The starting design is a 94-residue helical minibinder that lays its second and third helices, and the loop between them, against the strands and C-terminal tail of Lipocalin-5 1, a protein from hard ticks (Ixodidae).

Target sequence: MFSKFPFAVAITDSDNDTIFECVTAKRAWFNMDTKRGEYIWLLRGHDGKPQKTIAFYVAEGKSPDTFLYMEGSEDAQPEIGTFYYTDYENCGVIDMPYHGGQCALWASEAGKDSLPQRCLEEFSKHCGVGTPKYSKDICSDEEIMYW

Starting binder sequence: DEHMDAFEALADRFRRGEMSADEFLREFKKIFSAAQREYHENNGADDSNPEGYFLAKVLRRLADLINIMNDLSEEEQAQAVLEFIDFILELAAQ

The predicted pose of the binder on its target:
């Protein structure tokens, strides 16, 4: 999955905290041999401020549908994330127990404006009712594509 | 390359006082995103090459800059941008 998504934007998640919106992630690097990499999240407050970045180091989990992530440092305590669904092109439904749990639908650059219906259905199945984090009304292409 | 030329022109404008730190950052993000997009179109997921390492290091430093900008005065923001520019130019010279 990580090899297919150099960029992602959070479409909806199960977190009712509205402090950040238009959250994007960029893959800083990925090593195909070790299956290790780093994603950097850019979190935006309402109206695009304040901005905050968080580095997540990722590695293979114990099973094909899990992965390890470490916030801030490769030496941080690993936590386990779960891939509930992905089409390897447009979206992924990912559950991370980050700060009390986050079950989110992430979209690629191609998928963010053309999201397959199955992506939404799988999110609802695994995560329930979500809080929208992305739309063209909430997020401009300049805010999410350029960082 | 053309992305580095654009960056150097932007950096020169900032050094001449022609823009704020926020304006510089917004324009840099456009240049950098174009370079990243071109890189990923040409290289896929394999980042084990000099350009991939360069872009990853720049992205990491950009993320650090974004994290501190909101806590800095205008003068401190300008100094942070100058250090960011020097970092990129030094890294590119290697």
């Amino acid at each position: 999955m990580f090899s297919k998504f150099p960029f992602a934007v959070a479409i909806t998640d199960s977190d009712n905290d509205t402090i950040f919106e238009c959250v994007t992630a960029k893959r800083a690097w990925f090593n195909m041999d070790t299956k290790r990499g780093e994603y950097i999240w850019l979190l935006r407050g309402h109206d695009g401020k304040p901005q905050k970045t968080i580095a997540f180091y990722v590695a293979e989990g114990k099973s094909p549908d899990t992965f390890l992530y470490m916030e801030g440092s490769e030496d941080a305590q690993p936590e386990i994330g779960t891939f509930y669904y992905t089409d390897y092109e447009n979206c992924g439904v990912i559950d991370m127990p980050y700060h009390g749990g986050q079950c989110a639908l992430w979209a690629s650059e191609a998928g963010k404006d053309s999201l397959p219906q199955r992506c939404l259905e799988e999110f609802s199945k695994h995560c329930g009712v979500g809080t929208p984090k992305y739309s063209k009304d909430i997020c401009s292409d300049e805010e999410i594509m350029y960082w | 390359d053309e992305h580095m030329d654009a960056f150097e022109a932007l950096a020169d404008r900032f050094r001449r006082g022609e823009m704020s730190a926020d304006e510089f950052l917004r324009e840099f993000k456009k240049i950098f995103s174009a370079a990243q997009r071109e890189y990923h179109e040409n290289n896929g997921a394999d980042d084990s090459n000099p350009e991939g390492y360069f872009l990853a290091k720049v992205l990491r430093r950009l993320a650090d800059l974004i994290n501190i900008m909101n806590d800095l005065s205008e003068e401190e923001q300008a100094q942070a941008v100058l250090e960011f520019i020097d970092f990129i130019l030094e890294l590119a010279a290697q």

All structures and effects described here are computed, derived from predicted complexes evaluated at their interface, with nothing measured.

On the binder's helix 2, K29, K30 and S33 meet the target's tail around Y146 and W147, while S33 and Q36 hydrogen bond to the target's K26. The binder's loop runs past the target's W29, F30 and M32. On helix 3, L59 rests in a patch formed by the target's K26, A28, I40 and W147, and A63, I66 and N67 gather around the target's T53. Each mutant is compared with the template, the best design up to that point, and only improvements are kept.

R37M leaves predicted affinity about the same. The helix 2 arginine forms a salt bridge with the target's E109, whereas the uncharged methionine only grazes it. The ion pair therefore seems to contribute little.

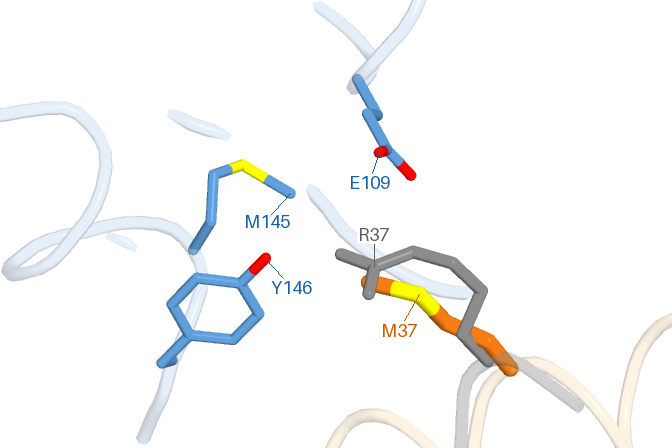
R37M beside the target's E109, M145 and Y146, with the old side chain in gray, the new one in orange and target residues in blue. In every panel, a dashed line is a polar contact in that particular model; only those that persist from model to model count as bonds in the text.

H40R is predicted to bind much as the template does. Histidine and arginine both lean against the target's P6 from helix 2, and the longer, charged side chain finds no new partner.

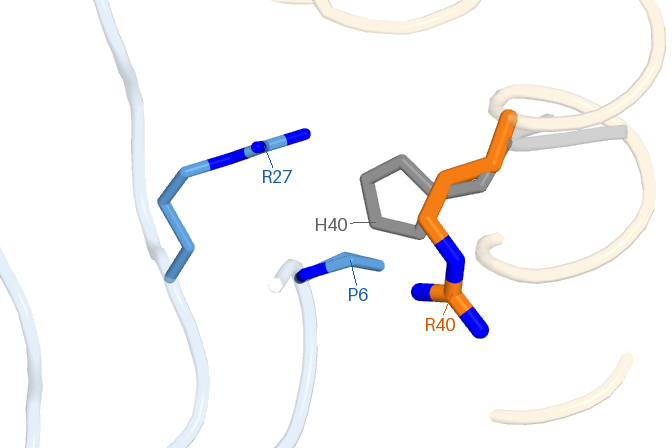
H40R with the target's P6 and R27.

S20T/H40R also makes no appreciable difference to predicted binding. Arginine again rests on the target's P6, and binder position 20 lies in a loop that makes no lasting contact as either serine or threonine.

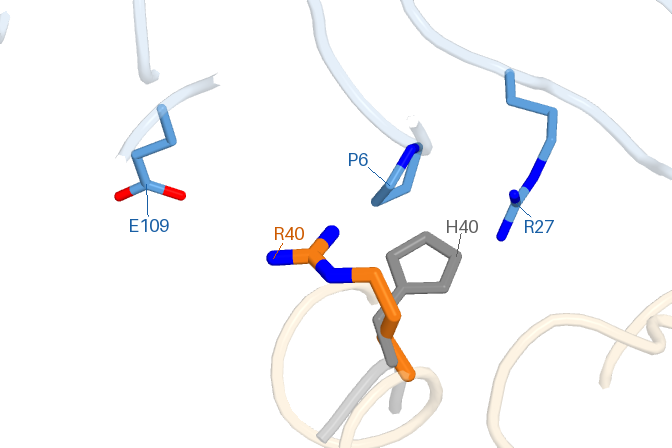
H40R with the target's P6, R27 and E109.

With S33K, predicted affinity holds steady. Serine hydrogen bonds to the target's K26 and to the backbone of its M145 and W147. Lysine gives up these bonds, reaches the target's E109 to form a salt bridge, and lies along M145 and Y146, while the binder's K29 leaves W147. The gains and losses may roughly cancel.

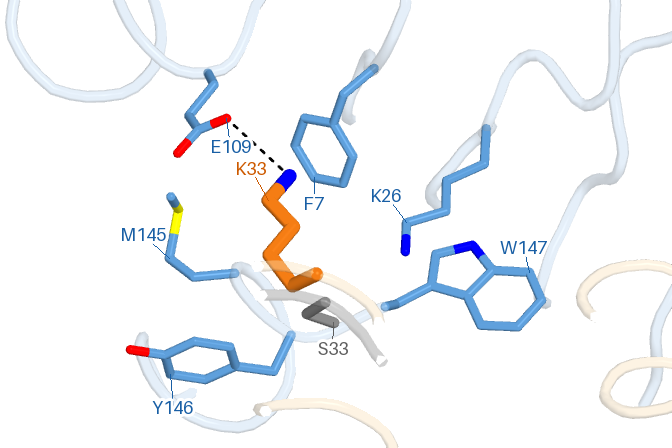
S33K among the target's K26, E109, M145, Y146 and W147.

L59I is expected to have little effect on affinity. Isoleucine keeps leucine's contacts with the target's K26, A28 and I40 but no longer reaches W147. These equally sized aliphatic side chains appear to serve the patch about equally well.

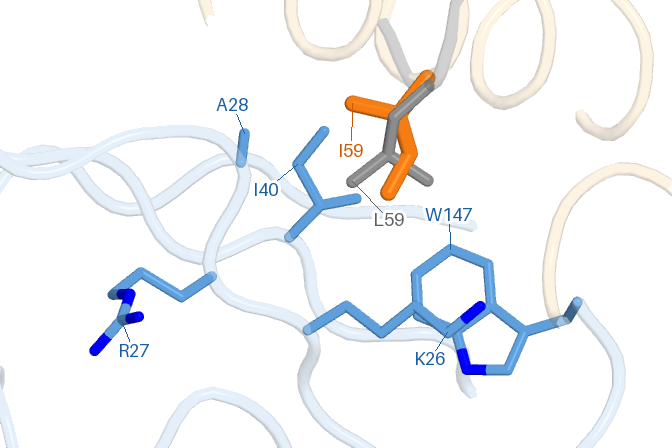
L59I facing the target's K26, A28, I40 and W147.

D46L is neutral for predicted binding. The loop aspartate only brushes the target's M32, and leucine only brushes its F30, so the added hydrophobic surface probably remains mostly unburied.

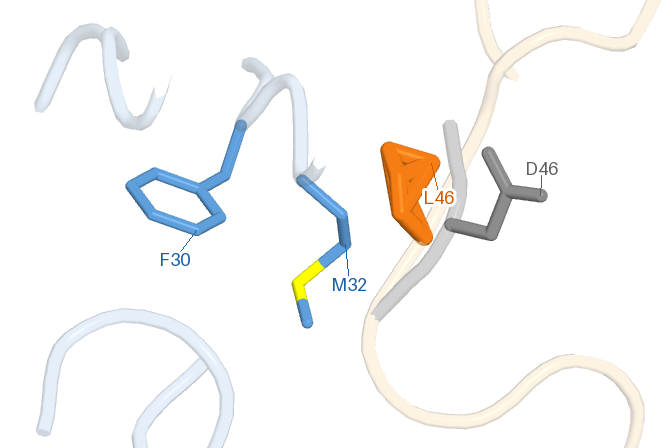
D46L near the target's F30 and M32.

Q36E leaves the predicted stability of the complex essentially unchanged. Glutamate turns the hydrogen bond with the target's K26 into a salt bridge. Elsewhere, the binder's I66 gains the target's W147 and N70 loses its P50. A charge costs more to strip of water than an amide does, which may offset the stronger attraction.

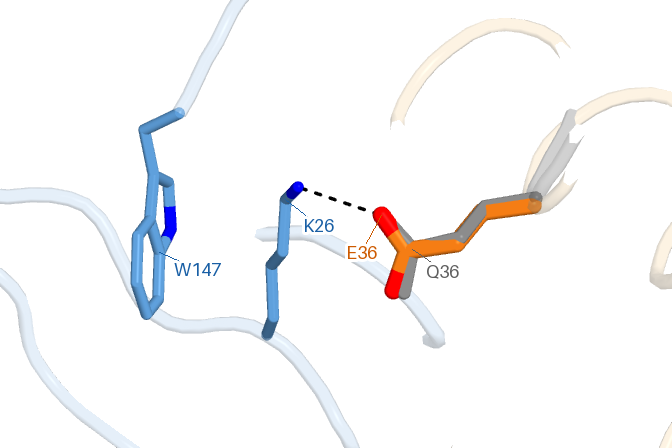
Q36E with the target's K26 and W147.

A63S is predicted to bind no better and no worse. Serine preserves alanine's packing against the target's I40 and T53 and its backbone hydrogen bond to T53, and adds a side-chain bond to that threonine. The new bond may merely replace one that the hydroxyl would make with water.

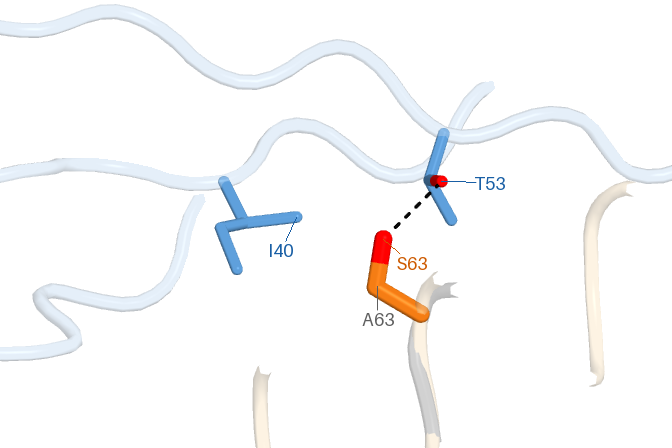
A63S against the target's I40 and T53.

H40R/L59F/N70H is predicted to boost binding and becomes the template. Each new residue keeps its predecessor's partners on the target: P6 for R40, P50 for H70, and K26, A28, I40 and W147 for F59. The binder's Q36 and I66 meanwhile stop packing against the target's K26 and L42, respectively. A phenyl ring could fill the largely nonpolar patch more fully than leucine, and H40R is neutral alone, but this mutant cannot apportion the gain.

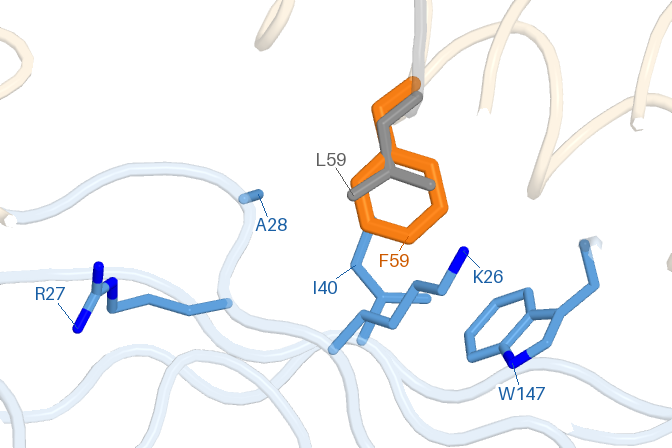
L59F in the patch formed by the target's K26, A28, I40 and W147.

S33T/R60H brings no real shift in predicted affinity. Threonine stays against the target's Y146 but lacks serine's hydrogen bonds to K26 and the W147 backbone. On helix 3, histidine replaces arginine's salt bridge to the target's E38 with a hydrogen bond and also touches I40. Neither original interaction looks indispensable, although the changes could mask each other.

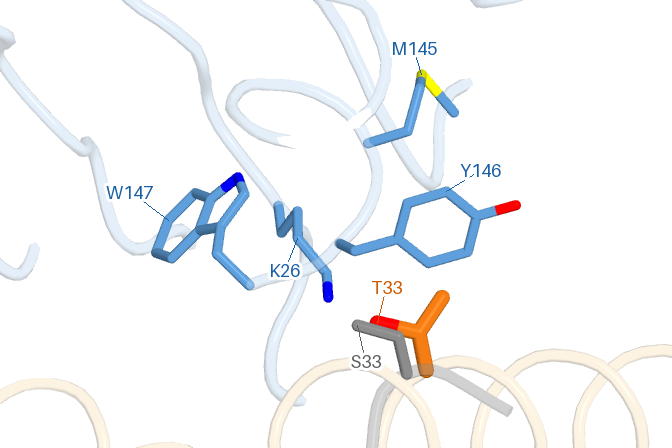
S33T beside the target's K26, M145, Y146 and W147.

Predicted affinity rises with L25I, which is carried forward. Neither side chain at this helix 2 position makes sustained contact with the target. However, the binder's L62 and I66 now press on the target's W147, and S33 hydrogen bonds to the backbone of its Y146. The effect is presumably indirect, with the branched isoleucine perhaps adjusting how the helices present themselves to the tail.

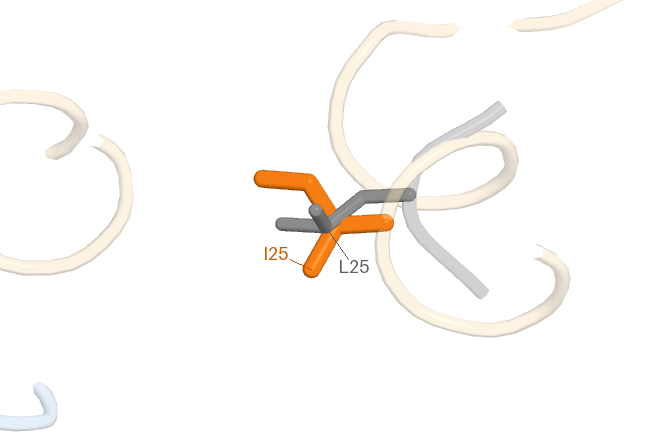
L25I, with no target residue close enough to be drawn.

F32Q is predicted to stabilize the complex and joins the template. This helix 2 position likewise has no persistent partner on the target before or after the change. The only gain is a hydrogen bond from the binder's K29 to the target's Q51, so the contacts offer little explanation for why a polar amide is preferred to an aromatic ring here.

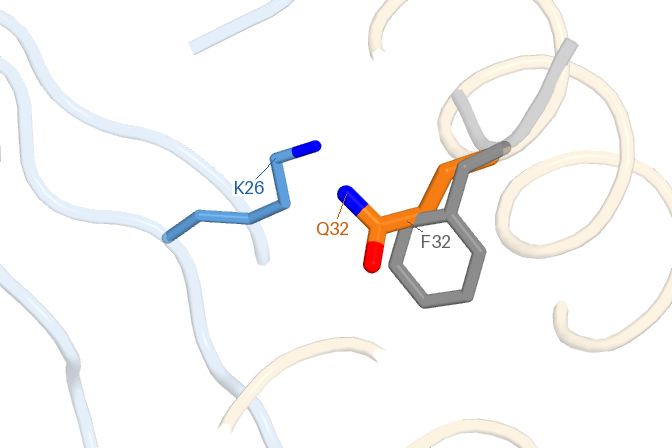
F32Q with the target's K26.

K29E/D46E/F59M is predicted to bind far worse. Glutamate at 29 escapes lysine's proximity to the target's positively charged R44 and lies against Y146 and W147, but forfeits the bond to Q51. Glutamate at 46 only skims the target's M32, on which aspartate packs in the template. Methionine at 59 fails to reach the target's W147, which the binder's L62 also leaves. The binder's H70 engages the target's P50 and Q51 more closely, yet Q36 loses its bond to K26 and D47 its backbone-to-backbone bond with F30. Loosening at both the hydrophobic patch and the loop is a plausible cause, though no single change can be blamed.

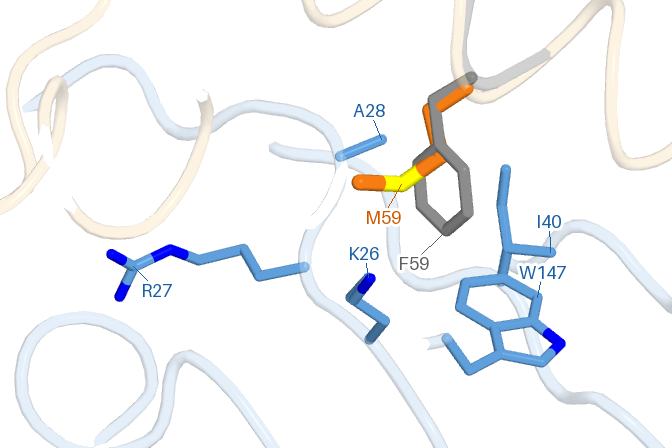
F59M facing the target's K26, A28, I40 and W147.

Q36D has little bearing on predicted binding. The shorter aspartate scarcely reaches the target's K26, and the binder's S33 also loses its bond to that lysine, but Q32 forms one instead. The lysine seems able to accept different partners from helix 2.

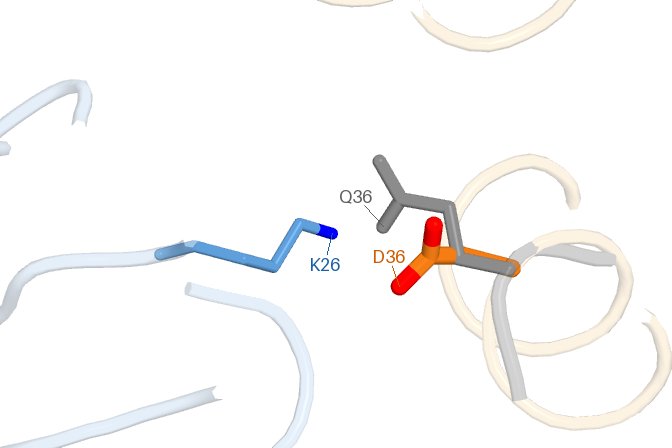
Q36D with the target's K26.

Predicted affinity falls sharply with K29M/A45H/A56W. Methionine rests on the target's Y146 and W147 without lysine's bond to Q51. Histidine, replacing a loop alanine that touches the target's S3, hydrogen bonds to the S3 backbone and to R27. Tryptophan on helix 3 extends alanine's contact with the target's W29 to A28 and E38. Despite these additions, the binder's D46 leaves the target's M32, D47 loses its backbone pairing with F30, and S33 releases K26. Bulky residues at two alanine sites may displace the loop, but their effects cannot be separated from that of K29M.

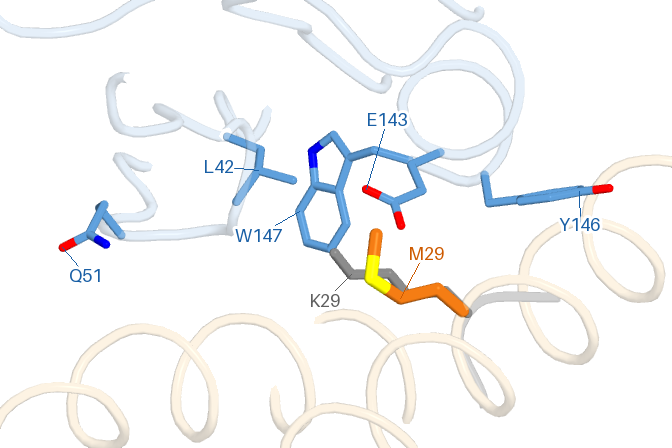
K29M near the target's L42, Q51, Y146 and W147.

E2P/D47G is expected to enhance affinity and becomes the template. Position 2, on helix 1, stays clear of the target. Glycine gives up aspartate's packing on the target's W29 and its side-chain bond to F30, but keeps the backbone-to-backbone bond with F30, and the neighbouring S48 gains a bond to the target's N31. The binder's K29 also moves away from the target's R44 and Q51. Glycine's flexibility may let the loop settle along the strand, although a contribution from the proline cannot be excluded.

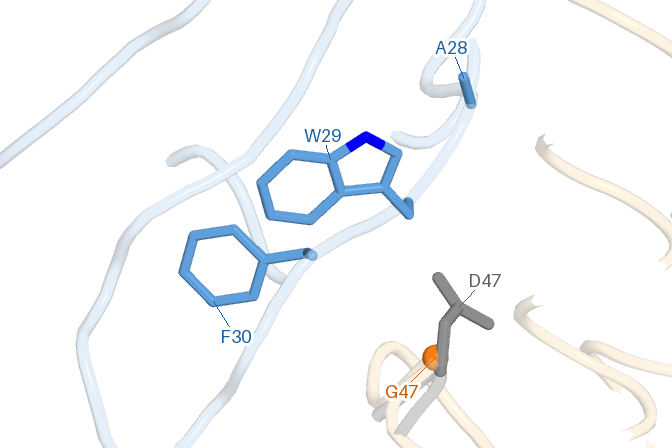
D47G alongside the target's A28, W29 and F30.

G47D/F59L is predicted to diminish binding. Aspartate recovers its contacts with the target's W29 and F30 at the expense of the backbone pairing, and the binder's D46 loses a bond to the backbone of the target's M32. Leucine touches the same residues as phenylalanine, while the binder's K29 slips off the target's W147. Either reversion could account for the decline.

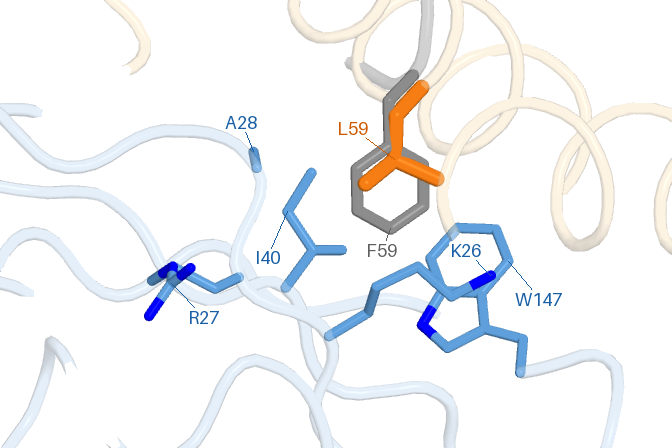
F59L, made together with G47D, beside the target's K26, A28, I40 and W147.

F59L alone is also expected to reduce affinity. Leucine still meets the target's K26, A28, I40 and W147, but the binder's A63 loses W147, and a new bond from Q32 to K26 does not compensate. This isolates a preference for phenylalanine in the present template, probably because its broad ring covers the patch more completely. It also means that the preceding decline need not stem from G47D.

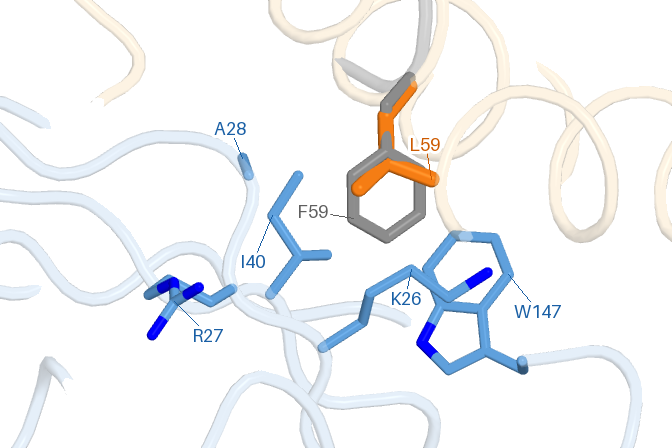
F59L alone, beside the target's K26, A28, I40 and W147.

The best design overall combines E2P/L25I/F32Q/H40R/D47G/L59F/N70H. It is predicted to bind far better than the starting design, and its interface is modelled with confidence.

Final binder sequence: DPHMDAFEALADRFRRGEMSADEFIREFKKIQSAAQREYRENNGADGSNPEGYFLAKVFRRLADLINIMHDLSEEEQAQAVLEFIDFILELAAQ

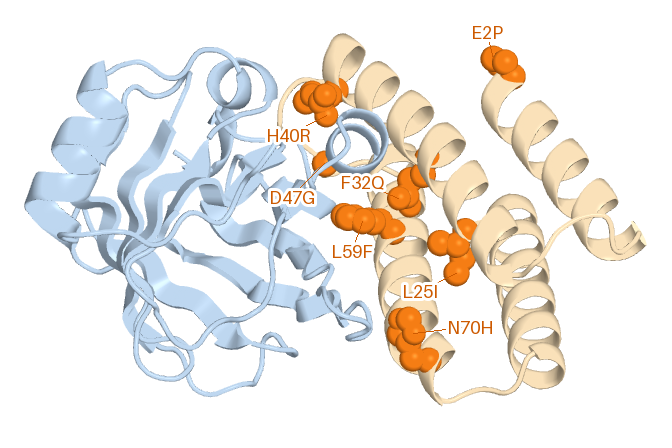
The whole final complex, with the target in pale blue, the binder in pale orange and the side chains that differ from the start as orange spheres.

For this target, the predictions favor an aromatic residue at binder position 59, set against the target's K26, A28, I40 and W147, with the binder's L62, A63 and I66 adding nonpolar cover to that tryptophan. A small residue at 63 and the amide of N67 meet the target's T53. The binder's loop fares best with its backbone paired to the target's F30, as in the design carrying glycine at 47. Isoleucine at 25 and glutamine at 32 are favored too, apparently indirectly.

Polar binder positions 33, 36, 37, 40 and 60 are tolerant, and new salt bridges there bring no predicted gain. The predictions argue against returning to leucine at 59, and against combinations that disturb the loop's pairing with the target. Both large losses involve that disturbance and the replacement of the binder's K29, and one adds bulk at 45 and 56, so keeping the lysine and both alanines is the cautious choice, although none was tested alone.